Mutating a minibinder against a clostridial C-deglycosylation enzyme

The starting design was a helical minibinder of 94 residues that lay with three helices against the beta subunit of a C-deglycosylation enzyme from Clostridia. All structures and binding effects were computed, with none measured.

Target sequence: MPTQFMKLGFEDRVIREDGFYNIALNGKIVGFNLDLRINYYRGLPLSSVQKIKLFVDGKEISSDLMLFNLNGKFFTIEQLPKLYAEYWGIKQAAHLRVYNGGLTEGVHDVDINIEYKSPYMSFGPGIYGMIDGSCHKKMAIGKVREIDETKY

Starting binder sequence: SSDEKAVEQLEKFAKIKANSLIAFMLFVGLVFAILDGDDDDDEDSDEIEELKKELISIIKKYTRAQNAGASRRELREIFKEARKVYRRVKRRLQ

Here is the predicted structure of the unmutated complex.
């Protein structure tokens, strides 16, 4: 199916420093969090998310190490295209939890490659719009947040 | 050790909680943290990378089984595979 890719110019919205922190269990750092926001004019169902790839300091992190958290629910990356009833609003941060043992304190190059299928754009029969939400930032990590085990 | 206490808590947590995926991923994150804490010795870097690849393979097995509707018993058996990797990592540190 042919695809029309578009950059909307709001990519800086996708990731923010205040959503970038290590996560710990009983004082042991086990991973990190990266908050993600949609760079579109309205919310979308999670089934619209067609691609998520994360690079830290030029090295790709396996999506197998990730859980996508939205509205208190955790999903694997592989599940996202099947989630037609889970809605991601434009004011909501999704929490991408990465269980790789965490990141060293300091500045990291963070690259997120994320794409959304838009059900609201039509370019003719068999052609649909794809929103490119990819962005790159140098961001510092230093904050550590303890996991609240009672909420899982 | 504090690592053993965290593992015991996660195992207890996984037995009580209905959503064992989160407990499994937390356990995986702990093992990765231990491996990264030991990675400043160049002689062992190939062994560490092989252990990380083995963990990722076990994660794929776990999540595919869960998505396919595997029983709690089946998922527990896969969790035990990850625990065997943890024991090998722990012995390596001794």
């Amino acid at each position: 199916m042919p695809t029309q890719f578009m950059k909307l110019g709001f990519e800086d919205r996708v990731i923010r420093e205040d959503g970038f922190y290590n996560i710990a269990l009983n004082g042991k750092i086990v991973g990190f969090n990266l908050d993600l926001r949609i760079n579109y004019y309205r919310g979308l169902p999670l089934s619209s998310v067609q691609k998520i790839k994360l690079f830290v300091d030029g090295k790709e992190i396996s999506s197998d190490l990730m859980l996508f958290n939205l509205n208190g629910k955790f999903f694997t990356i592989e599940q996202l295209p099947k989630l037609y009833a889970e809605y991601w609003g434009i004011k909501q941060a999704a929490h991408l939890r990465v269980y790789n043992g965490g990141l060293t304190e300091g500045v990291h190059d963070v690259d997120i490659n994320i794409e959304y299928k838009s059900p609201y754009m039509s370019f003719g029969p068999g052609i649909y719009g794809m929103i490119d939400g990819s962005c790159h930032k140098k961001m510092a990590i230093g904050k550590v947040r303890e996991i609240d085990e009672t909420k899982y | 050790s504090s690592d053993e206490k965290a593992v015991e808590q996660l195992e207890k947590f996984a037995k009580i909680k209905a959503n064992s995926l989160i407990a499994f991923m937390l356990f995986v994150g702990l093992v990765f943290a231990i491996l990264d804490g030991d990675d400043d010795d160049d002689e062992d870097s190939d062994e560490i990378e092989e252990l990380k690849k083995e963990l990722i393979s076990i994660i794929k097995k776990y999540t595919r089984a869960q998505n396919a509707g595997a029983s709690r018993r089946e998922l527990r058996e896969i969790f035990k595979e990850a625990r065997k990797v943890y024991r090998r990592v722990k012995r390596r540190l001794q």

Binder helix 2 made a largely hydrophobic contact: L21 met target L67, I22 met target F74 and Y152, M25 lay against target L65, L67 and Y99, and L26, L30 and F32 continued the patch. On helix 1, D3 formed a salt bridge with target K28, and F13 rested on target E149 and Y152. Helix 3 ran past target D64, T76 and Q79. Each variant was compared with the parent sequence, the best design up to that point.

With D3Q, F13L and G29T, the variant was predicted to bind far less well than the parent sequence. It could not be placed reliably on the target. Binder G29 had sat just beside target V30, Y99 and G101, where a branched threonine may not fit, but the other mutations also removed a charge and an aromatic ring.

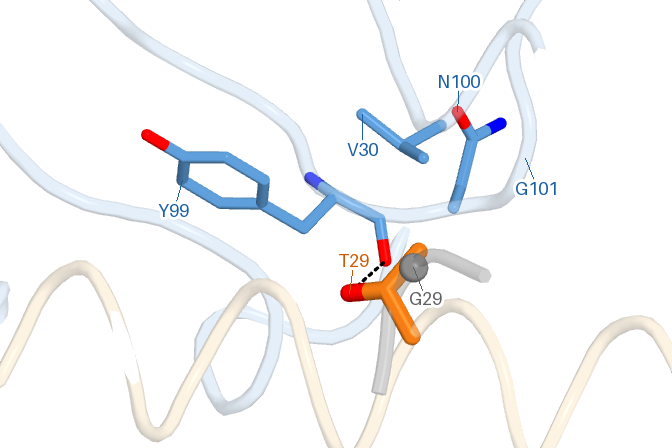
G29T near target V30, Y99, N100 and G101, with the old side chain in gray, the new one in orange and target residues in blue. Each close-up shows one of several predicted models, with close polar atoms joined by dashes; only those that persist from model to model count as bonds in the text.

D3E, K17R and F32Y were modeled next and appeared to leave binding about the same. Binder Y32 kept the phenylalanine's contacts with target L65 and N100, while E3 and R17 made no lasting contact. The salt bridge to target K28 thus seemed dispensable here.

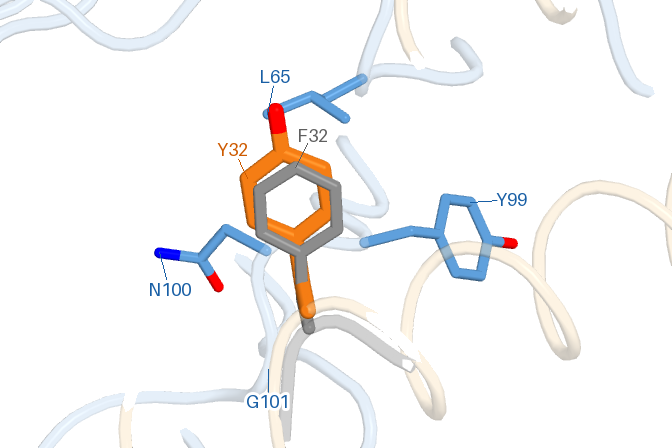
F32Y beside target L65, Y99 and N100.

Predicted binding after L21W, M25V and I59R was far worse than that of the parent sequence. No dependable complex emerged. Binder L21 and M25 had both covered target L67, and a bulky tryptophan beside a short valine probably fitted that surface poorly. The effect of arginine near target D64 could not be separated.

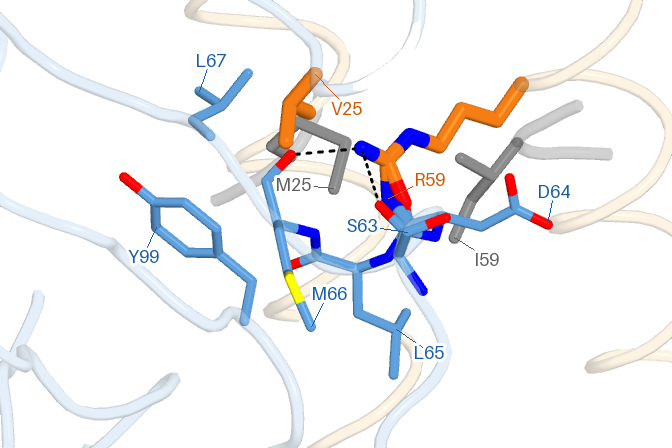
M25V and I59R with target D64, L65, L67 and Y99.

Due to S2G, A33V and N67Q, the modeled interaction was weakened. Binder V33 still touched target G101, and the longer Q67 moved its hydrogen bond from target Q79 to T76. Binder D3 lost its salt bridge, perhaps because glycine loosened the start of helix 1. These changes did not clearly explain the decline.

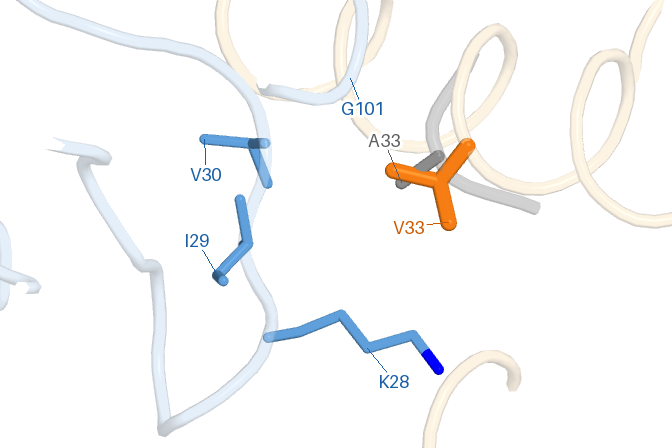
A33V near target K28, I29, V30 and G101.

The L26I, I59K and K60E variant was set against the parent sequence, and its computed binding was inferior. Binder I26 kept target Y99 and I147 and added L25. On helix 3, K59 took over the salt bridge to target D64, but E60 put a negative charge beside that same aspartate. Repulsion may have contributed, as may the loss of contact between binder L21 and target L67.

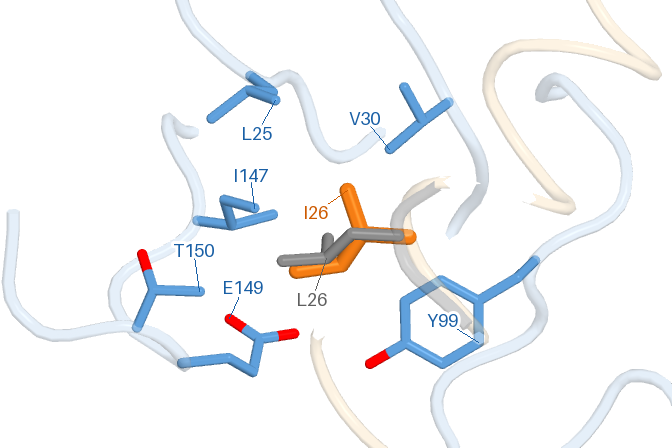
L26I among target L25, Y99 and I147.

With S2W, Q9V and I59Y in place, the parent sequence was predicted to be much the better binder. Binder W2 leaned on target K28, whose salt bridge to binder D3 disappeared, and V9 could not replace the glutamine's hydrogen bond to target N26. Binder Y59 still met target D64. Trading polar links for hydrophobic bulk may have hurt, though the contacts hardly accounted for so large a drop.

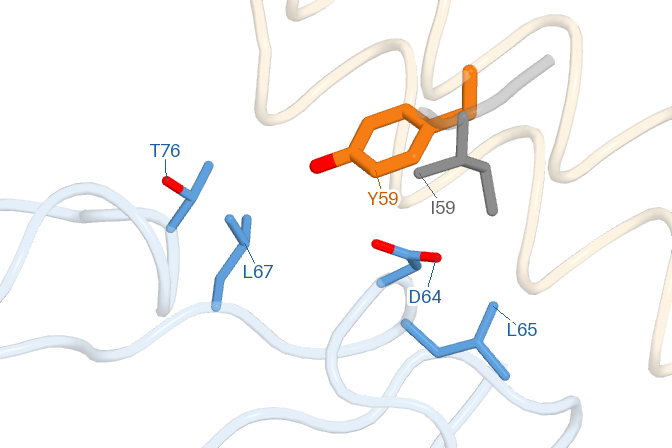
I59Y near target D64, L65 and L67.

G29Q, F32I and D36E appeared in the model to impair binding. Binder Q29 reached target V30, Y99 and N100 and hydrogen-bonded to the backbone of target Y99 and G101. However, I32 lost the ring's contacts with target L65 and N100, E36 made no lasting contact, and binder Q9 and A33 let go of their partners. The new hydrogen bonds apparently did not make up for the lost fit.

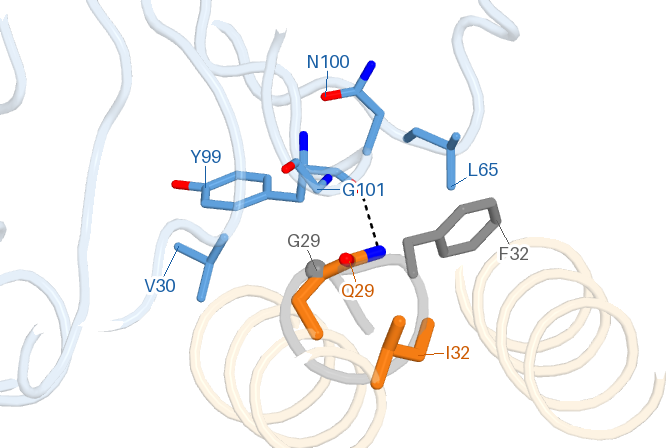
G29Q and F32I with target V30, L65, Y99, N100 and G101.

After D3K, K17E and M25V, predicted binding fell far below that of the parent sequence. The binder had no reliable placement. This was another failure involving valine at binder position 25, which suggested that methionine's reach mattered. Lysine at position 3 might also have been repelled by target K28.

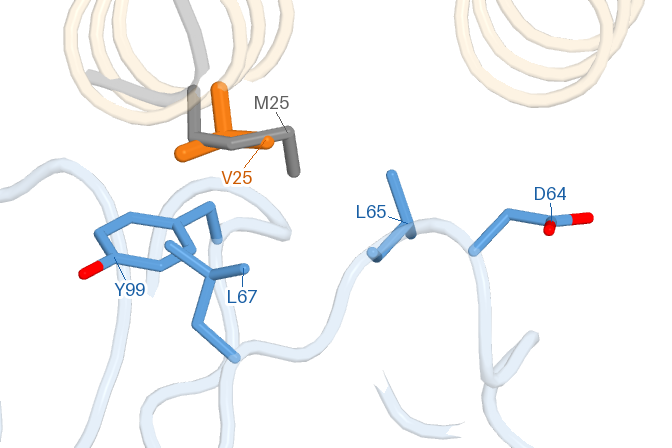
M25V facing target L65, L67 and Y99.

With A6Y, M25W and K60Y, the modeled interaction was severely undermined. Its geometry was too uncertain to read contacts from. A rigid tryptophan may have been too large for the space binder M25 filled, although the variant also added bulk near target N26 and removed the charge paired with target D64.

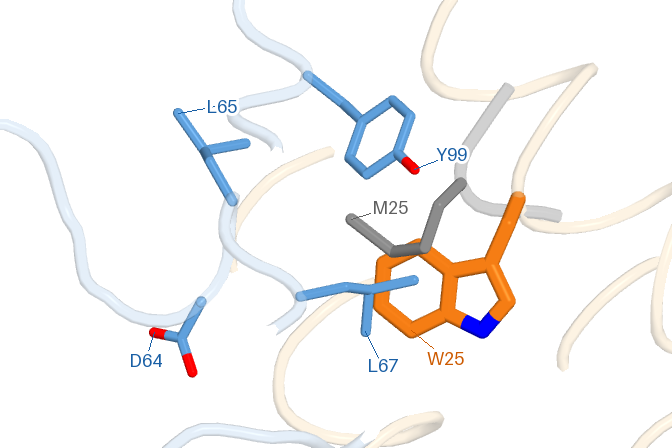
M25W, laid onto the parent's pose, with target L65, L67 and Y99.

When Q9Y, K17V and T63Y were compared with the parent sequence, computed binding was essentially indistinguishable. Binder Y9 exchanged the hydrogen bond to target N26 for contact with target L25. Binder Y63 kept target T76 and added a hydrogen bond to the backbone of target D64, while V17 stayed clear. Both tyrosines seemed to fit, with no net benefit.

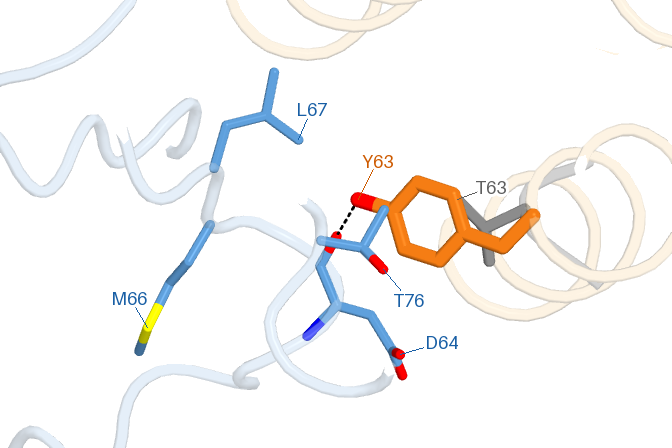
T63Y beside target D64 and T76.

Given D3T, L10P and M25I, the variant was expected to be far outperformed by the parent sequence. The model found no convincing arrangement. Proline probably disrupted helix 1 where binder L10 had touched target L25, and isoleucine, branched close to the backbone like valine, may have been a poor substitute for binder M25.

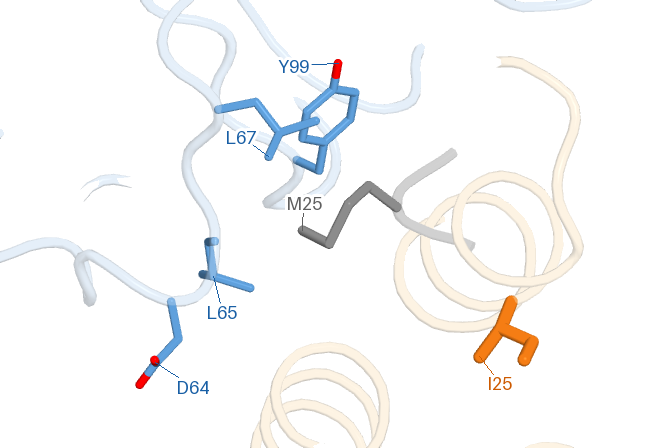
M25I, laid onto the parent's pose, with target L65, L67 and Y99.

Modeling K17R, D40E and K80R left binding largely unaffected. All three mutations preserved charge, and none of the new side chains held a contact with the target. Binder F13 lost its contact with target E149 at no evident cost. The starting design remained the parent sequence.

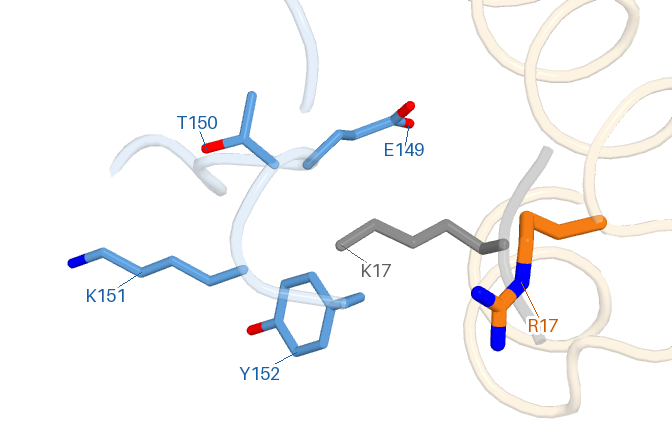
K17R near target E149, T150, K151 and Y152.

Predicted binding after Q9R, F13E and N67V was better than that of the parent sequence. Binder R9 left target N26 to form a salt bridge with target D148 and a hydrogen bond with target T150. Binder E13 also settled against that threonine, and the unchanged N19 hydrogen-bonded to its backbone. On helix 3, V67 replaced a hydrogen bond to target Q79 with simple contact. Polar partners probably suited the target's polar 148–150 loop, though no single mutation could be credited. All three were carried into the new parent sequence.

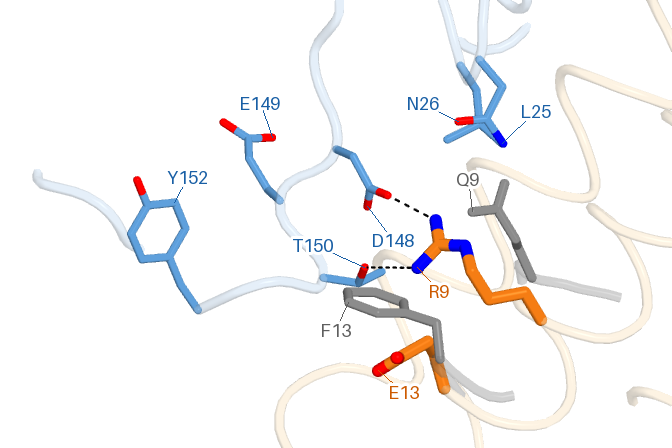
Q9R and F13E with target N26, D148, E149, T150 and Y152.

Due to E13Q, A23G and V28R, the computed interaction was greatly weakened. No trustworthy complex was obtained. Binder V28 had lain at the edge of target L65 and Y99, an unpromising place for a long, charged arginine. Glycine may also have destabilized helix 2, and the effect of neutralizing binder E13 was unknown.

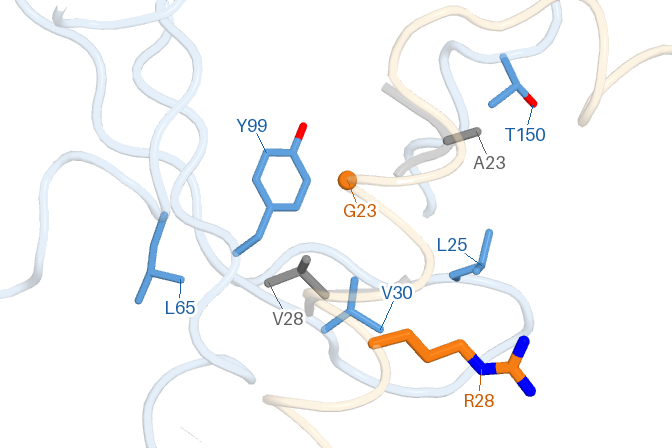
V28R and A23G, laid onto the parent's pose, with target L65, Y99 and T150.

Set against the parent sequence, the M25F, L30M and R64L variant showed inferior predicted binding. Binder F25 and M30 retained their predecessors' partners, but L64 could not keep the arginine's salt bridge to target E78. Binder R9 and E13 also lost hold of target D148 and T150. Either loss could have mattered, and the more rigid F25 may have shifted the binder.

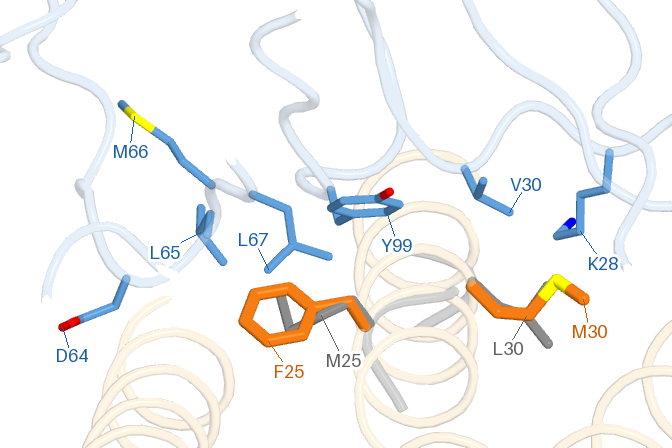
M25F and L30M with target K28, V30, L65, L67 and Y99.

With L26R, L30I and I59W, the parent sequence was expected to remain by far the stronger binder. The variant's position was unresolved. Arginine put a charge where binder L26 had covered target Y99, which may have been costly. Branching at binder position 30 and a large ring beside target D64 were other possible causes.

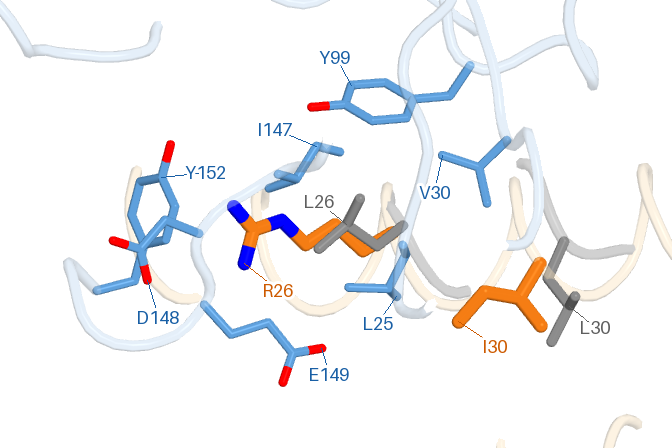
L26R and L30I near target L25, V30, Y99 and I147.

R9Y, I22V and I59T were modeled together and appeared to enhance binding. Binder Y9 gave up the salt bridge but hydrogen-bonded to target D148 and T150 and rested against the aspartate. Tyrosine had not engaged this loop in the earlier Q9Y variant, so its role probably depended on its neighbors. The smaller V22 kept target F74 and E149, while T59 only grazed target D64. Binder I56 gained target S62, and binder K60 lost its salt bridge. Smaller side chains may have let the helices seat better. This variant became the parent sequence.

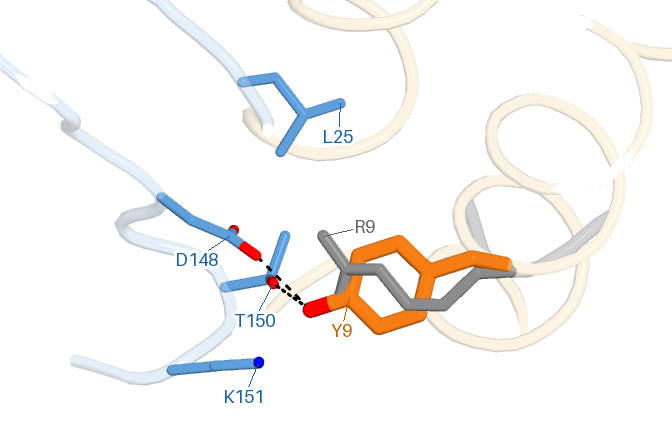
R9Y beside target L25, D148, T150 and K151.

Predicted binding after S2D, A33L and V67N was worse than that of the parent sequence. Binder N67 hydrogen-bonded to target T76 and Q79, L33 reached target K28 and I29, and K60 regained its salt bridge. Yet D2 only brushed target K28, binder D3 lost its bridge to that lysine, and binder N19 separated from target T150. The larger leucine may have displaced helix 2, and these mutations were not kept.

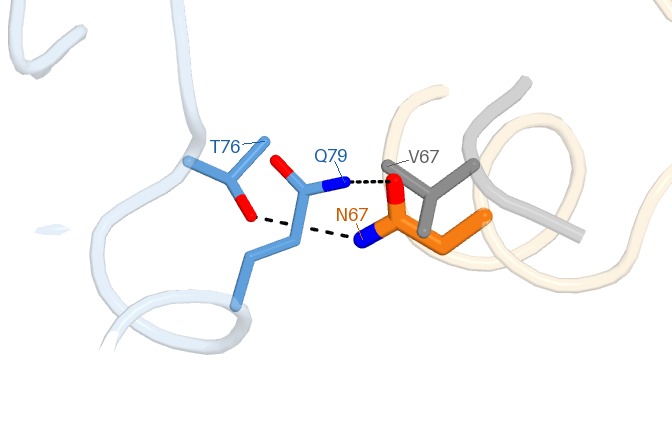
V67N with target T76 and Q79.

The best design overall carried Q9Y, F13E, I22V, I59T and N67V relative to the start. It was predicted to bind far better than the starting design, with a confidently modeled interface.

Final binder sequence: SSDEKAVEYLEKEAKIKANSLVAFMLFVGLVFAILDGDDDDDEDSDEIEELKKELISITKKYTRAQVAGASRRELREIFKEARKVYRRVKRRLQ

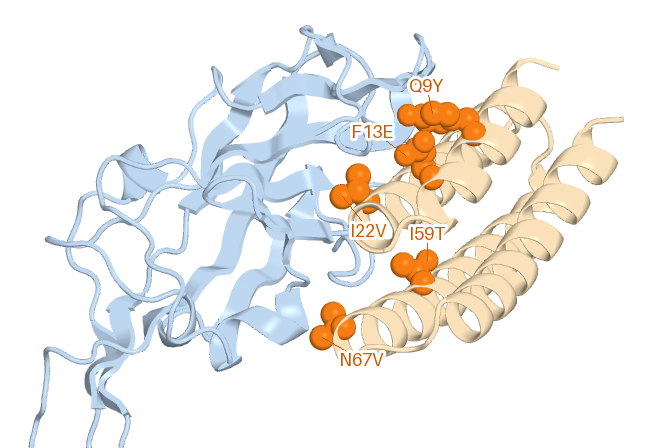
The final complex, with the target in pale blue, the binder in pale orange and side chains that differ from the start as orange spheres.

The predictions favored a hydrophobic helix 2 over target L65, L67, F74 and Y99, using binder L21, V22, M25 and L26, with an aromatic residue at position 32. Flexible, unbranched methionine looked best at position 25: every variant replacing it fared worse, although all carried other mutations.

Around that center, the predictions favored polar partners for the target's 148–150 loop, supplied by binder Y9, E13 and N19. Arginine at position 9 also engaged this loop. On helix 3, the best design used I56 and K60 near target D64, a small threonine at 59, R64 opposite target E78 and valine against target Q79. Binder position 17 tolerated arginine or valine.

The predictions argued against charges at binder positions 26 and 28, an acid facing target D64, bulky residues at 59, enlargement of G29 or A33, and proline or added glycine in the helices. These cautions were inferred from combined mutations. Extra hydrogen bonds did not reliably help, and mattered less, it seemed, than keeping the hydrophobic center and the target's 148–150 loop engaged together.